The target is the large ribosomal subunit protein uL22c of Cyanidium caldarium: MKATIRFIKISPTKVRRITNQIKGLKYADACILLKFMKGRIAKTILKLVNSAFSNSRYSTFADLRIQTVLVEKGPIFNRFQPRAKGRAYPIKKYTSHIKVVLS

The starting binder is a nanobody, numbered sequentially rather than by an antibody scheme: EVQLVESGGGLVQPGGSLTLSCAASGFTSDYYLEAWYRQAPGKKRELVAYILSSGTTYYMDSVKGRFTISRDNAKNSVYLQMNSLRAEDTAVYYCAKLVPPGPPPYWEDELYWGQGTLVTVSS

In silico complex, binder last:
Amino acid sequence: MKATIRFIKISPTKVRRITNQIKGLKYADACILLKFMKGRIAKTILKLVNSAFSNSRYSTFADLRIQTVLVEKGPIFNRFQPRAKGRAYPIKKYTSHIKVVLS
Amino acid sequence: EVQLVESGGGLVQPGGSLTLSCAASGFTSDYYLEAWYRQAPGKKRELVAYILSSGTTYYMDSVKGRFTISRDNAKNSVYLQMNSLRAEDTAVYYCAKLVPPGPPPYWEDELYWGQGTLVTVSS
Repeated sequence: MKATIRFIKISPTKVRRITNQIKGLKYADACILLKFMKGRIAKTILKLVNSAFSNSRYSTFADLRIQTVLVEKGPIFNRFQPRAKGRAYPIKKYTSHIKVVLS
Repeated sequence: EVQLVESGGGLVQPGGSLTLSCAASGFTSDYYLEAWYRQAPGKKRELVAYILSSGTTYYMDSVKGRFTISRDNAKNSVYLQMNSLRAEDTAVYYCAKLVPPGPPPYWEDELYWGQGTLVTVSS
């Protein structure tokens, strides 16, 4: 029972702050906790966890747990941030890949 | 009818302790999160601690080691033990409960609030 999302425009460090809180929890507990958390990162992870459940074809969730949450660094995109005087400075945009495994 | 009733607030000196209580009625779900929030004058309401139906807990950094959340299932009540109180802990404390109407992934958000209990930490 697994799902993966790739190339999310959120740094691995920010993602791990959320995913470290759900590792080892029961599926239901992880879902309610993620719904309770603020922010787009928690909503993204909740959708991913629910996708992993839907892929399982299980009709029951009572004993399912968040077995594994892998957070990998994705490509770094170089962007330019506009500045006064028409200059642009390079900035780095980090991405992440997330894999969730239920058992 | 769903109800949350807080009690236990009051005036206490810095370094003192208080126990807040939240009695819940009308809830039937096996899946819930119970939380304490606080709101100081002129500030946004902030999460203090939560406890999941499984017993898993969380505390905001500024209260770790000083506050303890616990649950008494027989009384359907949640408690916040507050020790080593500081002036910055002065706020109205709210009990909240998140009760999804059904199993994942089809949950809708149902967050219920109590009326609040005032905690004043002052010399």

The site is mostly helical. Target residues A28, C31, I32, L33, F36 and F61 form a nonpolar surface, accompanied by the charges of D29 and K35. The nanobody covers it with all three CDR loops and part of its framework. All structures and binding effects described here are computed predictions, not measurements.

The first mutant changes L to F at position 98 and P to L at position 100, both in CDR3. Following these substitutions, the complex is predicted to be far more stable. F98 keeps the contacts with target K35 and F36 but gives up I32, while L100 reaches target K35 as well as I32. Larger nonpolar side chains probably cover this surface better, although neither is tested alone. This mutant becomes the current lead.

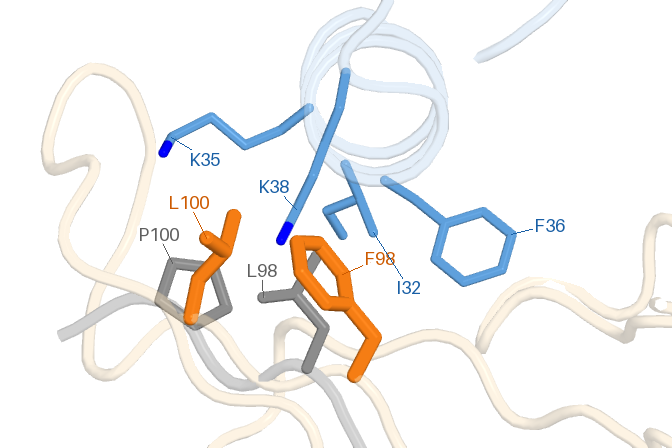
L to F at 98 and P to L at 100, with old side chains gray, new ones orange, and target I32, K35, F36 and K38 blue. Here and below, any dashes link polar atoms that lie close in one sampled model; the text counts only contacts that most of the models share.

In the presence of D to E at position 109 of CDR3, predicted binding appears essentially unaffected. Glutamate keeps the salt bridge to target K35, though it no longer packs against that lysine. Either acid seems to serve, and the lead is unchanged.

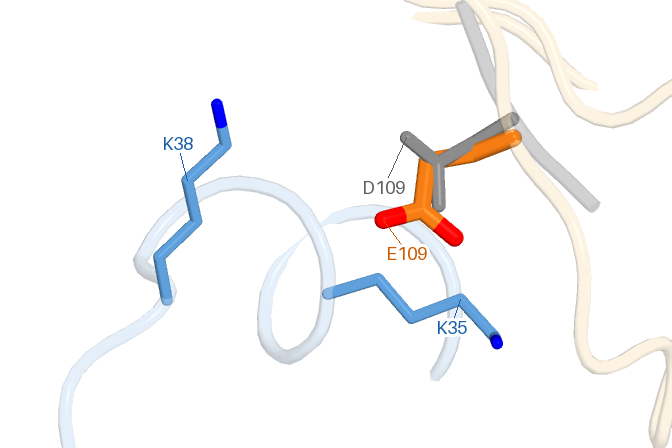
D to E at 109, beside target K35 and K38.

The binder bearing L to T at position 52 and T to S at position 56 is predicted to engage the target far less tightly than the current lead. In the lead's CDR2, L52 rests against target D29 and I32, and T56 against target L25. Smaller, more polar side chains may sacrifice this packing, but the mutant cannot be placed reliably on the target and is dropped.

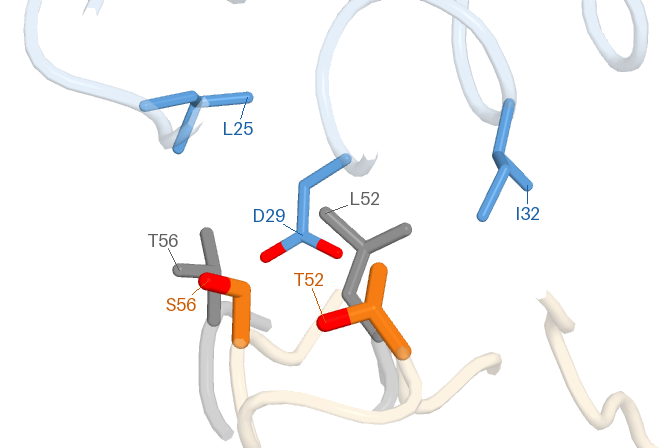
L to T at 52 and T to S at 56, near target L25, D29 and I32.

Modeling suggests that, with P to I at position 103 and D to E at position 109, the binder loses affinity. P103 in CDR3 lies against target F61, whereas isoleucine finds no lasting partner. E109 still pairs with target K35 and is neutral alone, so the loss of proline is the likelier cause. Neither change is kept.

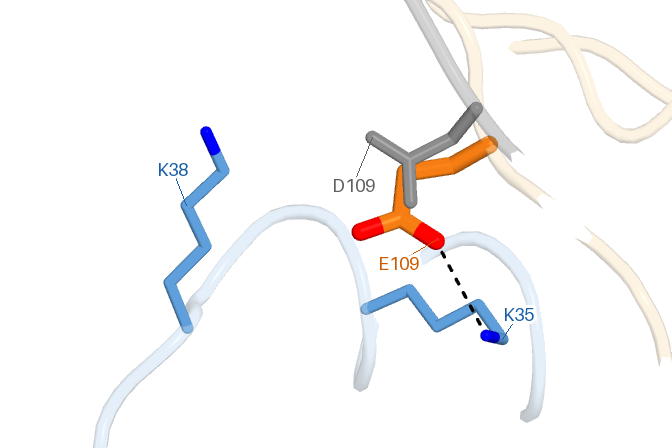
D to E at 109, with target K35 and K38.

Following F to L at position 98 and W to F at position 107, the modeled complex is about equally stable. Leucine still meets target K35 and F36. In CDR3, F107 loses the tryptophan's packing against target C31 and K35 but preserves the backbone hydrogen bond to K35. The lead stands, and this tolerance of leucine hints that position 100 supplies much of the earlier gain.

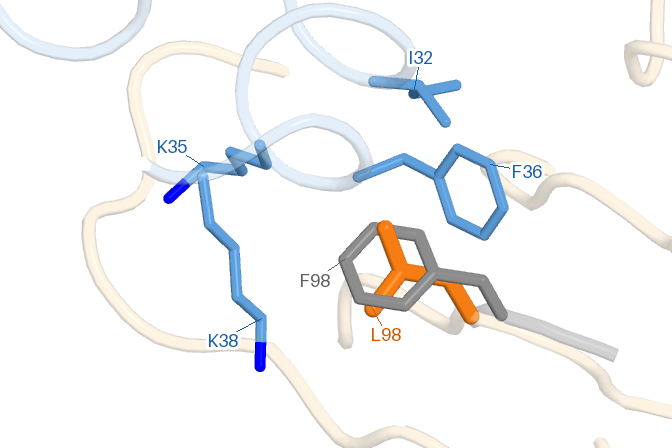
F to L at 98, among target I32, K35 and F36.

With Y to L at position 31 and P to M at position 103, predicted binding appears diminished. Y31 in CDR1 spans target A28, I32 and F61, but leucine misses I32. M103 maintains the contact with target F61. Losing either the broad ring or the proline's rigidity could be responsible, and both substitutions are discarded.

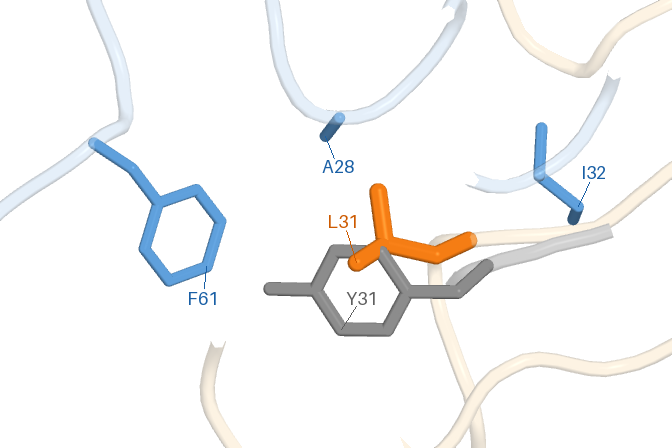
Y to L at 31, facing target A28, I32 and F61.

The binder bearing Y to S at position 31, S to G at position 54 and W to F at position 107 is expected to bind far less tightly than the current lead. S31 only grazes the target where tyrosine makes broad contact. G54 in CDR2 still hydrogen bonds to target D29, now through its backbone, and F107 touches target C31 and L46 but loses the bond to K35. Uncovering the nonpolar patch beneath Y31 is a plausible cost, though not an isolated one. The lead is retained.

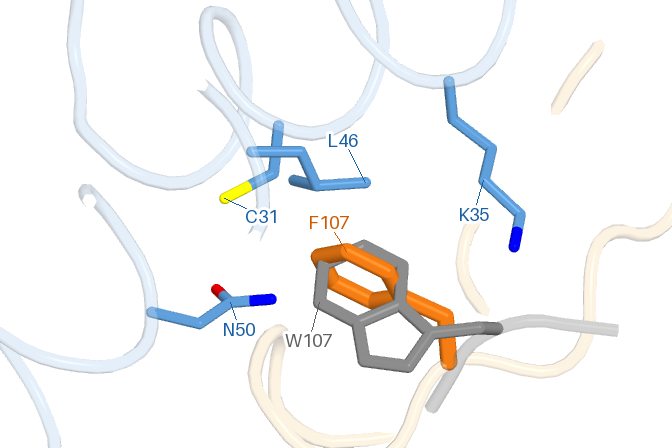
W to F at 107, near target C31, K35, L46 and N50.

Modeling suggests that, upon changing Y to F at position 32, F to A at position 98 and W to F at position 107, the binder loses much of its affinity. No dependable bound arrangement emerges, and the mutant is set aside. In the lead, Y32 of CDR1 merely brushes target I32, whereas F98 covers target K35 and F36. Alanine may be too small for that role.

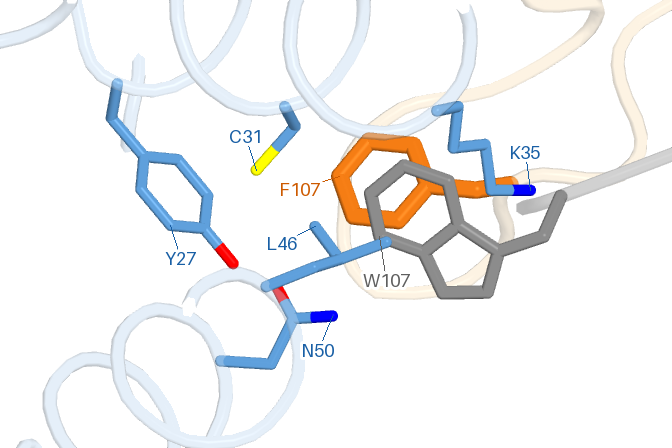
W to F at 107, with target Y27, C31, K35, L46 and N50.

Following Y to V at position 31, P to L at position 104 and W to V at position 107, the complex is predicted to be far less stable. The lead's P104, in CDR3, nestles among target Y27, A28, C31 and F61. Replacing it along with two aromatic residues probably disrupts much of the packing, although the mutant's position is too uncertain to assign contacts. Nothing is carried forward.

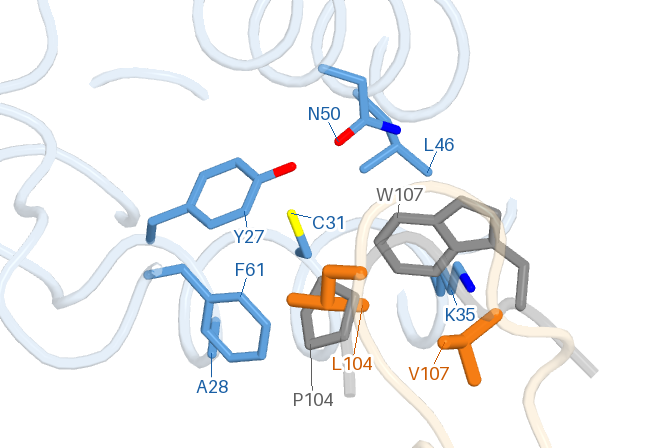
P to L at 104 and W to V at 107, near target Y27, A28, C31, K35 and F61.

In the presence of Y to F at position 32 and W to F at position 107, computed binding appears about the same. F32 remains marginal to the interface, and F107 leans on target K35 without the backbone hydrogen bond. The lead stays, but the comparison is useful: this pair fares badly when combined with F to A at 98, which points to alanine as the source of that loss.

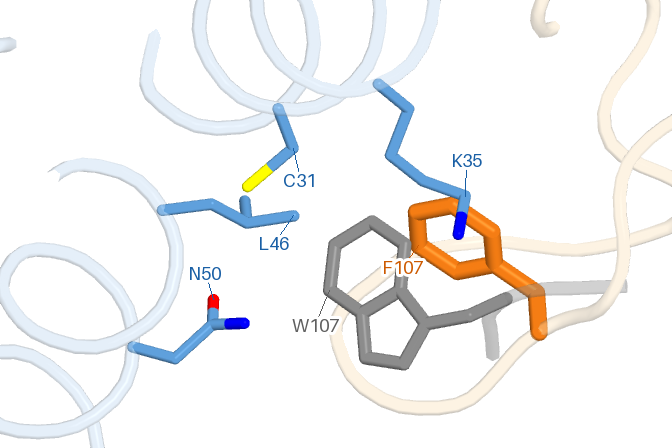
W to F at 107, alongside target C31, K35, L46 and N50.

The binder bearing L to M at position 100 is predicted to engage the target slightly more tightly than the current lead. Both side chains contact target I32 and K35, so the contacts do not explain the difference, though flexible methionine may settle a little more easily. This mutant becomes the current lead.

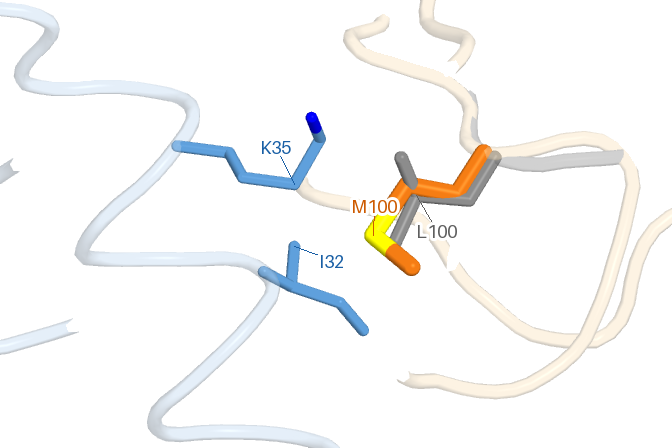
L to M at 100, against target I32 and K35.

Modeling suggests that, with E to M at position 34 and M to L at position 100, the binder loses affinity. Position 100 keeps its target partners, I32 and K35, and restoring leucine should cost only a little. Position 34 in CDR1 has no persistent target contact in either form, so any further penalty is probably indirect. The lead keeps E34 and M100.

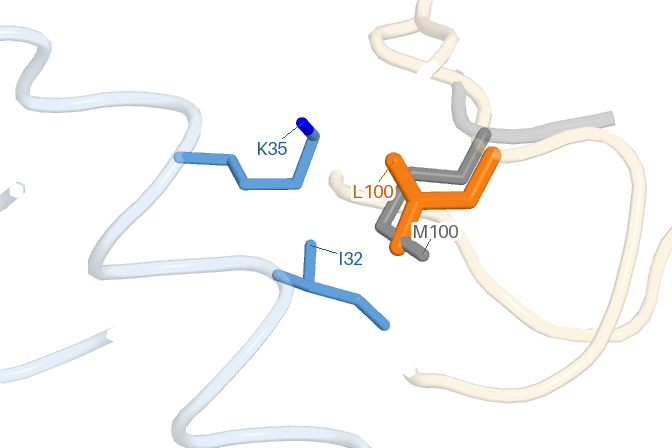
M to L at 100, beside target I32 and K35.

Following F to L at position 98, M to R at position 100 and P to V at position 104, the computed complex is far less stable. Its geometry is unreliable, so only the old contacts offer clues. Arginine would bring a positive charge close to target I32 and K35, and valine may fit poorly where proline meets target Y27 and F61. The mutant is rejected.

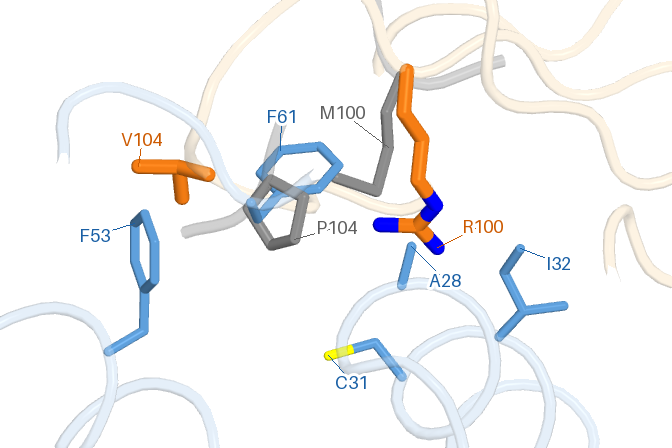
P to V at 104 and M to R at 100, with the old binder overlaid on the new pose, near target A28, C31, I32, F53 and F61.

With Y to S at position 31, T to K at position 57 and P to Y at position 104, predicted binding appears greatly diminished. S31 scarcely reaches target A28, I32 and F61. Y104 abandons the proline's niche for target K35, L46 and N50, hydrogen bonding to K35, while position 57 in CDR2 remains without a steady partner. The new contacts apparently cannot replace the packing lost around target A28 and F61, and the lead is unchanged.

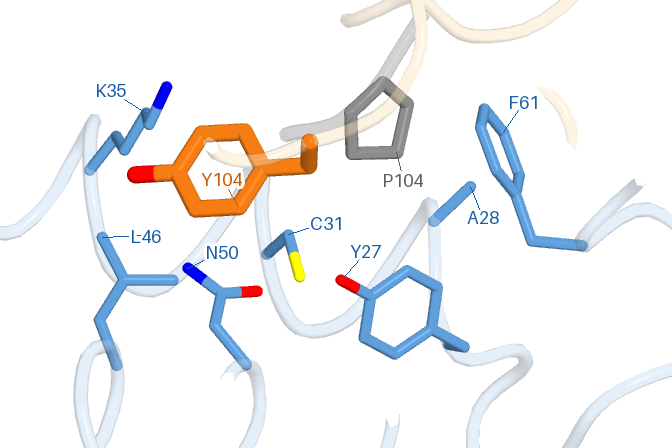
P to Y at 104, with target Y27, A28, C31, K35, L46, N50 and F61.

The binder bearing V to I at position 99, M to L at position 100 and P to I at position 101 is predicted to bind slightly more tightly than the current lead. L100 now touches target C31 as well as I32 and K35. Its two neighbors make no sustained target contact before or after, yet leucine without their substitutions ranks just below methionine, so they may help by adjusting the shape of CDR3. All three changes are kept.

This mutant is the best design overall, predicted to bind far better than the starting nanobody, with moderate confidence in its modeled interface: EVQLVESGGGLVQPGGSLTLSCAASGFTSDYYLEAWYRQAPGKKRELVAYILSSGTTYYMDSVKGRFTISRDNAKNSVYLQMNSLRAEDTAVYYCAKFILIGPPPYWEDELYWGQGTLVTVSS

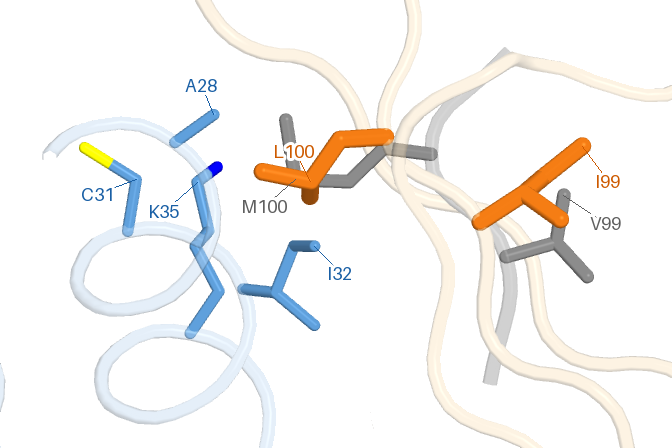
M to L at 100 and V to I at 99, near target A28, C31, I32 and K35.



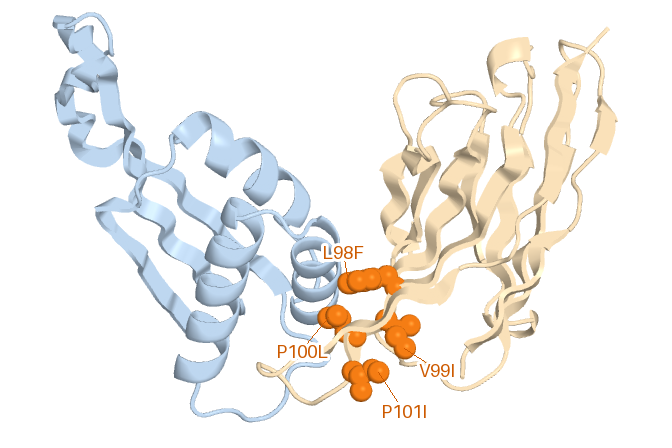
The whole final complex, with the target pale blue, the binder pale orange and side chains that differ from the start as orange spheres.

The predictions favor a binder that covers the target's nonpolar surface broadly while pairing with its charges. In CDR3, this means F or L at 98 against target K35 and F36, and L or M at 100 against target I32 and K35, with a small benefit from the flanking pair of isoleucines. It also means retaining prolines at 103 and 104, an aromatic residue at 107, and an acid at 109 for the salt bridge to target K35. Elsewhere, the favored designs keep Y31 over target A28, I32 and F61, L52 against target D29 and I32, and a hydrogen bond from S54 to target D29. The models disfavor alanine at 98, along with combinations that shrink 31 or 52, replace P103, P104 or E34, or put arginine at 100, although these warnings all come from mutants with several substitutions.